The target was the pheromone-binding protein of Antheraea polyphemus.

Target sequence: SPEIMKNLSNNFGKAMDQCKDELSLPDSVVADLYNFWKDDYVMTDRLAGCAINCLATKLDVVDPDGNLHHGNAKDFAMKHGADETMAQQLVDIIHGCEKSAPPNDDKCMKTIDVAMCFKKEIHKLNWVPNMDLVIGEVLAEV

Starting antibody Fv, with heavy (HC) and light (LC) chains each numbered sequentially: VH: QVQLVQSGAEVKKPGASVKVSCKASGYAFAYGLMHWVRQAPGQGLEWMGYINPKSGKTKYNEKFRGKATMTSDTSASTAYMELSSLRSDDTAVYYCARARFLTRIIAYWGQGTTVTVSS VL: DIVMTQSPSTLSASVGDRVTITCKASQDVSNNVAWYQQKPGKAPKLLISDADGLDSGVPSRFSGSGSGTEFTLTISSLQPDDFATYFCQQTYKLPVTFGQGTKLEIK

Predicted structure:
């Protein structure tokens, strides 16, 4: 629903603001996150990967090792409107992407690999968020 | 670091118009709404409306419909607000303001532009 | 429109005092309230978002509380830099509305 999407967007934005301060991230990361879902977008800036990793930590969806916390991630998805089946699918997709990503000691670069895999899978399911709608209508109207 | 820099103070006669500019730096201009807020001398803050720079869509507080016109130029990262048919009670400081990305939290404010309307 | 009513309109206090400013919304706004500080000739500065969320770089002597229709801003030990006008704001529904302001003056 619009209300759920508004709350989800607000929580992501607050976490992002905290991460920008903590990691001294450049404002170009805003463009990376806005454009993330576009078909032709490819994430090449390591700092965008660092941002996503930090976001996942702030939202409590990763374990201490930085891997997806399956229970917390499922709960997070359901809290924001996914039914149990959809929430489990999202968790399974991310987990599969973690397993298929090349080994990498650089958590920021590994996060990019997982995120791009996740994006590809979400596109296959036609579950792509519309960022123009969120910014221009959902957050603006209610 | 997000910065909003507004055009300088204006003194106008009744019946004139004025166009205030607000140049944004330090973030992606097109990815959020630009709000305009006025403050009459000794008074509180009044929300005037917003423009979405990506779509050009505007929303006005009914109090200011027909008085204010909001536009933007994404290539210049600049928002504009034009006030028409100025009266003495349009004397105020006019602010542009912006929410943090993905939130409704208005955190970034321009320095304000004083518009004085006197005969 | 949602009316935000602040009290008091003016508050005289001394350095070191604990001060509390209240804001009442004409309808339930959940936690969608922000607090701003404004000094003469300056733009408002965000202090608190979502009723109780302290903004980055704001001194910890500032705190916010409330939900629904009643909200408070508290300064635990007033400093010389805190003499200013304070506004609450709701972002629950358009139009965005502000309280009328509370001027905090040195006694």
């Amino acid at each position: 629903s619009p209300e759920i999407m508004k709350n989800l967007s607000n929580n992501f934005g607050k976490a992002m603001d905290q991460c920008k301060d903590e990691l001294s991230l450049p404002d170009s990361v805003v463009a990376d996150l806005y454009n993330f879902w576009k078909d032709d977008y490819v994430m090449t800036d390591r700092l965008a990967g660092c941002a996503i990793n930090c976001l996942a930590t702030k939202l409590d969806v990763v374990d201490p090792d930085g891997n997806l916390h399956h229970g917390n991630a499922k709960d997070f998805a359901m809290k924001h409107g996914a039914d149990e089946t959809m929430a489990q699918q999202l968790v399974d997709i991310i987990h599969g992407c973690e397993k298929s990503a090349p080994p990498n000691d650089d958590k920021c670069m590994k996060t990019i690999d997982v995120a791009m895999c996740f994006k590809k899978e979400i596109h296959k399911l036609n579950w792509v968020p519309n960022m123009d709608l969120v910014i221009g209508e959902v957050l603006a109207e209610v | 670091q997000v910065q909003l820099v507004q055009s300088g103070a204006e003194v106008k006669k009744p019946g004139a118009s004025v166009k205030v500019s607000c140049k944004a730096s330090g973030y992606a201009f097109a990815y959020g709404l630009m709000h305009w807020v006025r403050q009459a001398p000794g008074q509180g803050l009044e929300w005037m409306g917003y423009i979405n720079p990506k779509s050009g869509k505007t929303k006005y507080n009914e109090k200011f419909r027909g008085k204010a016109t909001m536009t933007s130029d994404t290539s210049a990262s600049t928002a504009y607000m034009e006030l028409s048919s100025l009266r003495s009670d349009d004397t105020a400081v006019y602010y542009c303001a912006r929410a943090r990305f993905l939130t409704r939290i208005i955190a970034y404010w321009g320095q304000g532009t004083t518009v004085t309307v006197s005969s | 429109d949602i009316v935000m009513t602040q009290s008091p309109s003016t508050l005289s206090a001394s350095v070191g005092d604990r001060v509390t400013i209240t804001c009442k919304a004409s309808q339930d706004v959940s936690n969608n309230v922000a607090w701003y500080q404004q000094k003469p000739g300056k733009a408002p500065k965000l202090l608190i978002s979502d009723a109780d969320g302290l903004d980055s770089g704001v001194p910890s002597r500032f705190s916010g509380s409330g939900s629904g229709t009643e909200f408070t801003l508290t300064i635990s030990s007033l400093q010389p830099d805190d003499f200013a006008t304070y506004f609450c704001q709701q972002t629950y529904k358009l139009p965005v509305t502000f309280g009328q302001g509370t001027k905090l003056e040195i006694k």

All structures and binding effects described here were predicted by computation, and none was measured experimentally.

## Round 1: HC L102E

The HC L102E variant's predicted binding was far weaker than that of the starting design, which remained the current lead. This CDR-H3 leucine had hydrogen-bonded through its backbone to target S9 and N10. Glutamate offers the same backbone, so its charge or shape was probably at fault, but the variant could not be placed reliably enough to tell.

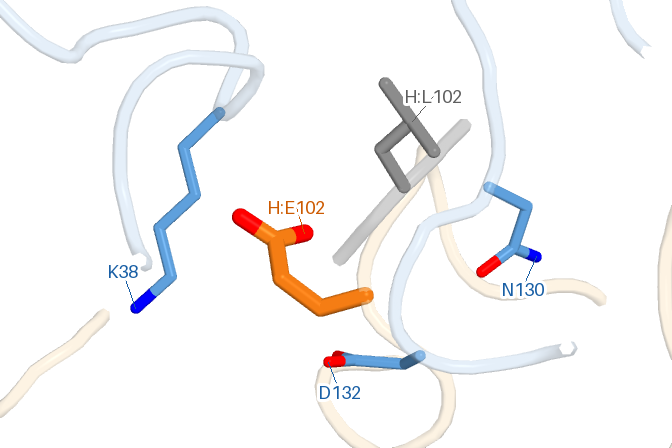
HC L102E, with the old binder laid onto the new pose, showing the old side chain in gray, the new in orange, and target K38, N130 and D132 in blue. Only one of the repeated predictions is pictured each time, with dashes for its possible hydrogen bonds; the description keeps to bonds found in a majority of the models.

## Round 2: HC R104L

The model indicated that HC R104L greatly weakened the interface, and the change was dropped. The CDR-H3 arginine had rested against target K6 and L139, despite sharing the lysine's positive charge. No dependable binding geometry emerged with leucine, leaving the loss unexplained.

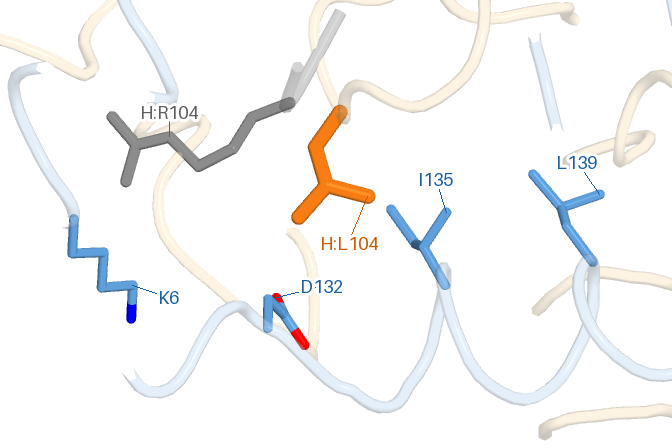
HC R104L with target K6, D132, I135 and L139.

## Round 3: HC G32V

With HC G32V included, the binder was expected to fall far short of the current lead, which was retained. The CDR-H1 glycine had only grazed target I135, and the valine variant's placement was uncertain, so the contacts offered no explanation.

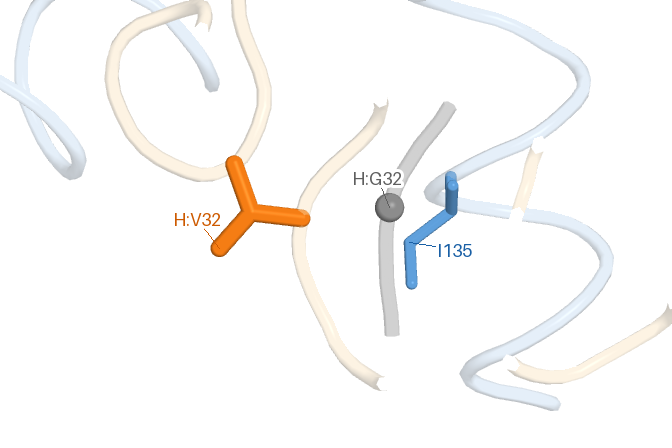
HC G32V with target I135.

## Round 4: HC G32Y/HC R100F/LC N32F

The predicted affinity conferred by HC G32Y/HC R100F/LC N32F exceeded that of the starting design, and this variant became the current lead. In CDR-L1, phenylalanine lay against target E3, K6 and N7, where asparagine had made no consistent contact. In CDR-H3, HC F100 gave up the arginine's salt bridge to target D17 but packed against both K14 and D17. HC Y32 only brushed target D17, K20 and V30.

The binder also shifted, bringing HC A28 onto target D27 and taking HC L33 off target A140. Aromatic rings can cover the hydrocarbon portions of charged side chains, which may have helped, but no single change could be credited.

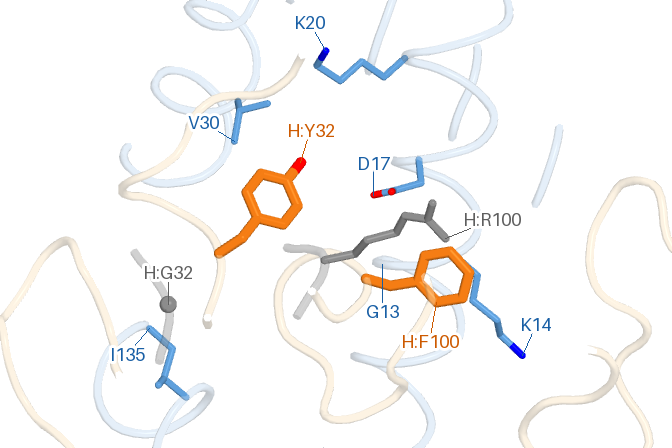
HC R100F and HC G32Y with target G13, K14, D17, K20, V30 and I135.

## Round 5: HC N52F

Judged against the current lead, the HC N52F variant's modelled hold was slightly firmer, and the change was kept. The CDR-H2 asparagine had lacked a stable partner, whereas phenylalanine met target Y34 and I135, a largely nonpolar pair suited to a ring. Losses elsewhere, including the backbone hydrogen bond from HC A28 to target D27, may have limited the gain.

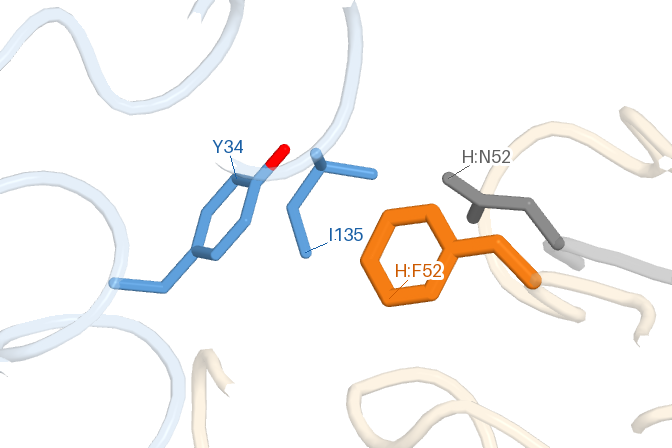
HC N52F with target Y34 and I135.

## Round 6: HC F101T

For HC F101T, computed binding was far weaker than that of the current lead, and phenylalanine stayed. Its ring had reached from CDR-H3 across target G13, M16, V30, L33 and Y34. In a shifted pose, threonine kept only G13 and M16 of these, while hydrogen-bonding to target D17 and K20. The polar bonds apparently could not replace a large side chain on this hydrophobic patch.

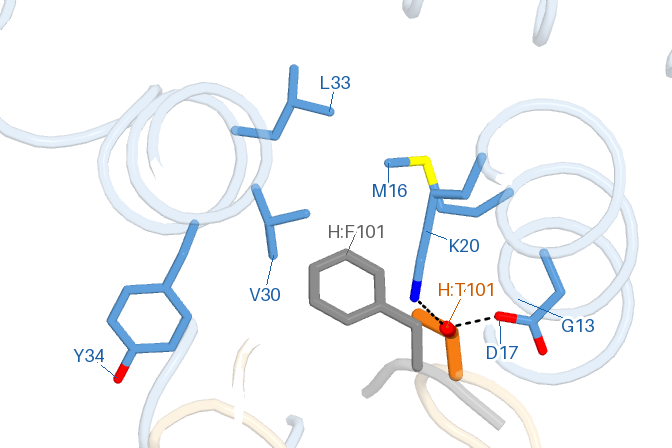
HC F101T with target G13, M16, D17, K20, V30, L33 and Y34.

## Round 7: LC D50Y

According to the model, LC D50Y weakened the interface, so it was not adopted. The CDR-L2 aspartate had formed a salt bridge with target K14. Tyrosine instead leaned on target N11 and K14 and hydrogen-bonded to the backbone of target N10. Pairing the lysine's charge seemed to be worth more than the added packing.

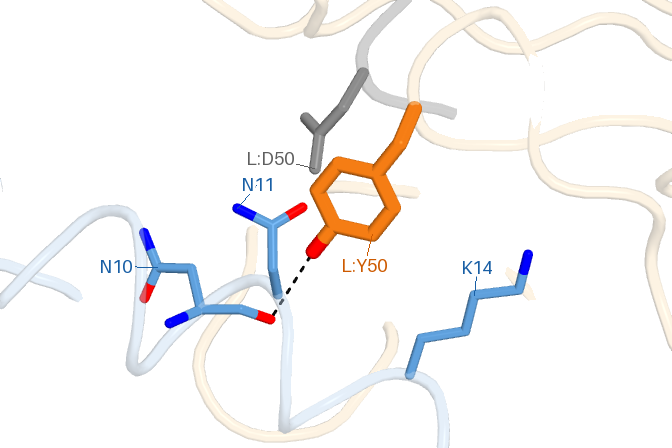
LC D50Y with target N10, N11 and K14.

## Round 8: HC R104L

With HC R104L included, the binder was predicted to slightly outbind the current lead, and the change was carried forward. Arginine had contacted target V138 while sitting near the like charge of target K6. Leucine removed that charge and settled against the nonpolar target L139, a plausible source of the gain. The same change had fared far worse in round 2, so its value evidently depended on the changes adopted in between.

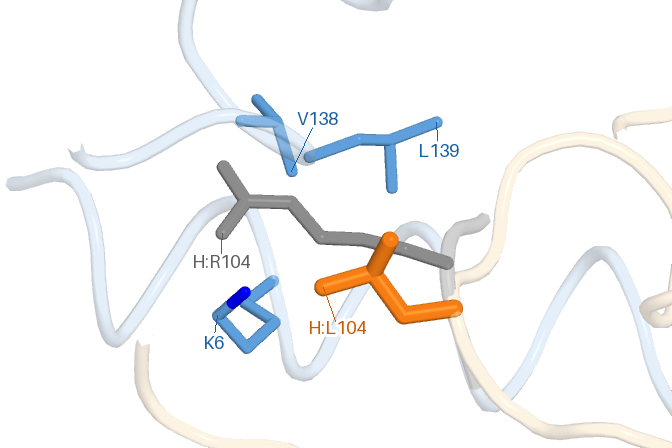
HC R104L with target K6, V138 and L139.

## Round 9: HC A28I/HC F100L/LC F32S

The computed affinity of HC A28I/HC F100L/LC F32S roughly equalled that of the current lead, which stayed in place. In CDR-H1, HC I28 preserved alanine's backbone hydrogen bond and packing with target D27 but lost V30. HC L100 kept target D17 but lost G13 and K14, and LC S32 gave up the ring's contacts with target E3, K6 and N7.

New hydrogen bonds, from HC Y31 to target N35 and from HC Y32 to target K20, may have compensated. Neither replaced phenylalanine appeared indispensable in this combination.

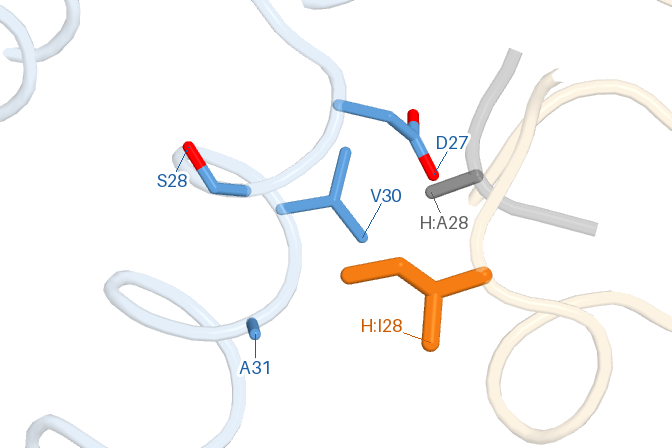
HC A28I with target D27, S28, V30 and A31.

## Round 10: LC V96F

Compared with the current lead, the LC V96F variant had a firmer predicted hold, and it took over as lead. The CDR-L3 valine had made no lasting contact, while the larger phenylalanine reached target A140. HC Y50 also gained contact with target A140 and a hydrogen bond to the backbone of target G136, and HC L33 met target I135. The ring probably improved the fit around the target's C-terminal helix, where alanine's small side chain leaves room for a bulky partner.

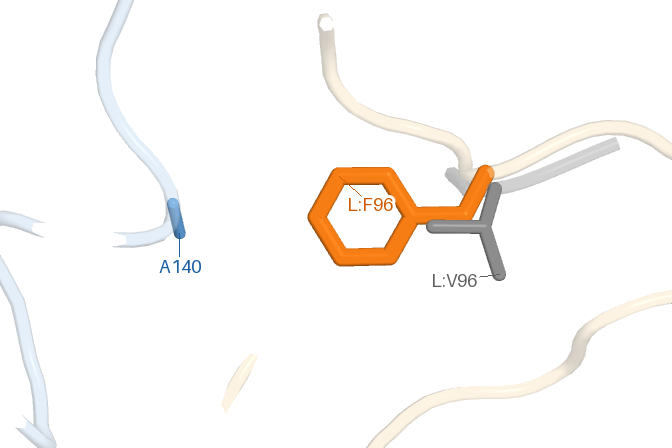
LC V96F with target A140.

## Round 11: HC Y31M/T103N/L104T

Modelled binding of HC Y31M/T103N/L104T was weaker than that of the current lead, and all three changes were discarded. In CDR-H1, HC M31 retained the tyrosine's contacts with target V30 and Y34 but lost A31. In CDR-H3, HC N103 touched target N10 as threonine had. HC T104 stayed against target L139 and exchanged packing on target K6 for a hydrogen bond. Reduced nonpolar coverage was a possible cause, although the individual effects could not be separated.

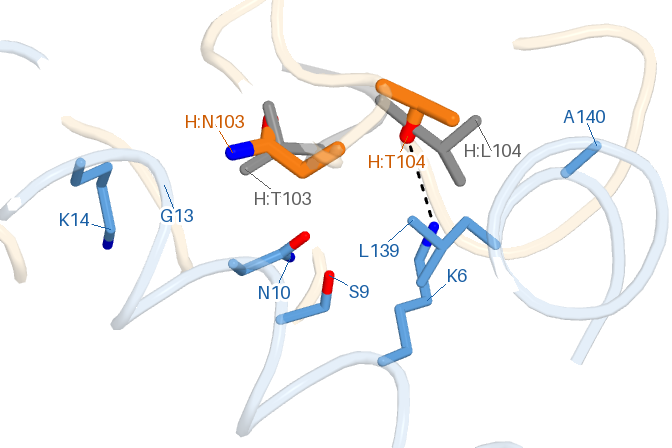
HC L104T and HC T103N with target K6, S9, N10, G13, K14, L139 and A140.

## Round 12: HC L104I

The model suggested that HC L104I left the interface about as strong as before, and leucine was retained. Isoleucine only skimmed target K6 and L139, against which leucine had packed. New contacts, of HC F101 with target F12 and HC L102 with target Y34, may have offset the looser local fit.

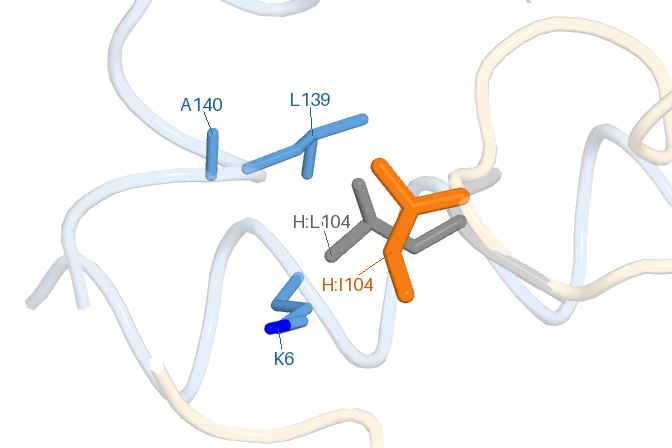
HC L104I with target K6, L139 and A140.

## Round 13: LC Y92D

A binder carrying LC Y92D was expected to track the current lead closely, and the change was not kept. Aspartate lost the CDR-L3 tyrosine's contact with target V142 but preserved its backbone hydrogen bond to target K6. The ring's packing on the target's terminal residue therefore seemed dispensable.

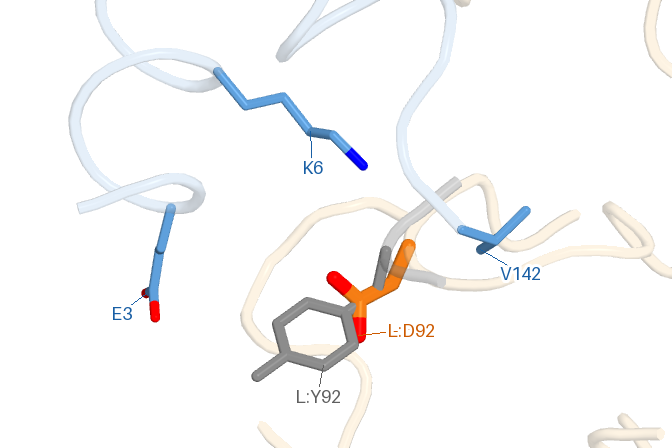
LC Y92D with target E3, K6 and V142.

## Round 14: HC K59H

The predicted affinity with HC K59H about matched that of the current lead, so lysine remained. This CDR-H2 residue had contacted target E137 and A140, forming a salt bridge with the glutamate. Histidine kept the A140 contact and hydrogen-bonded to the backbone of target G136 instead, apparently an even trade.

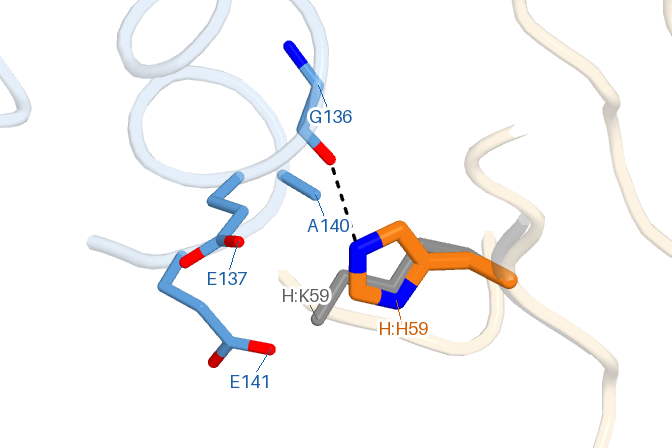
HC K59H with target G136, E137, A140 and E141.

## Best design and target preferences

The best design overall was the round 10 variant, which carried HC G32Y/N52F/R100F/R104L and LC N32F/V96F. It was predicted to bind far better than the starting design, and its interface was modelled with confidence.

Final sequence: VH: QVQLVQSGAEVKKPGASVKVSCKASGYAFAYYLMHWVRQAPGQGLEWMGYIFPKSGKTKYNEKFRGKATMTSDTSASTAYMELSSLRSDDTAVYYCARAFFLTLIIAYWGQGTTVTVSS VL: DIVMTQSPSTLSASVGDRVTITCKASQDVSNFVAWYQQKPGKAPKLLISDADGLDSGVPSRFSGSGSGTEFTLTISSLQPDDFATYFCQQTYKLPFTFGQGTKLEIK

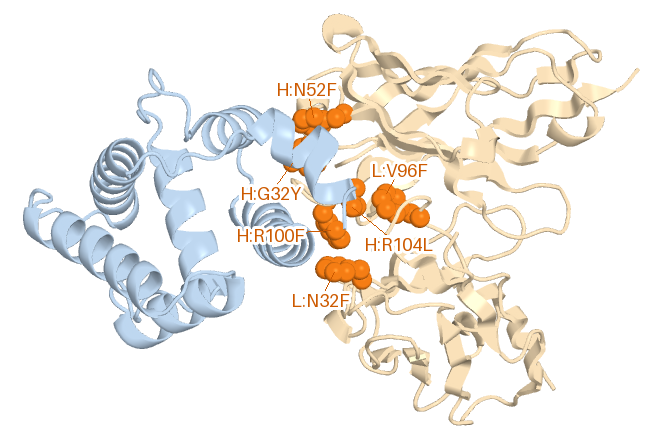
The whole final complex, with the target in pale blue, the binder in pale orange and side chains that differ from the start as orange spheres.

The predictions favored large hydrophobic side chains on the nonpolar faces of the target's helices. Single changes supported phenylalanine at HC 101 against target M16, V30 and Y34, at LC 96 against target A140 and, more modestly, at HC 52 against target Y34 and I135. At HC 104, beside target K6 and L139, leucine was slightly preferred to arginine only once other changes were present, and isoleucine served about as well. The rings at HC 31, HC 32, HC 100 and LC 32 were varied only in combinations, so their separate worth remained unresolved.

Among polar contacts, the predictions favored an acidic side chain at LC 50 opposite target K14, whereas the salt bridge from HC K59 to target E137 was replaceable. They argued against glutamate at HC 102 and valine at HC 32, at least in the starting design, and against trading the HC F101 ring or the LC D50 charge for new hydrogen bonds.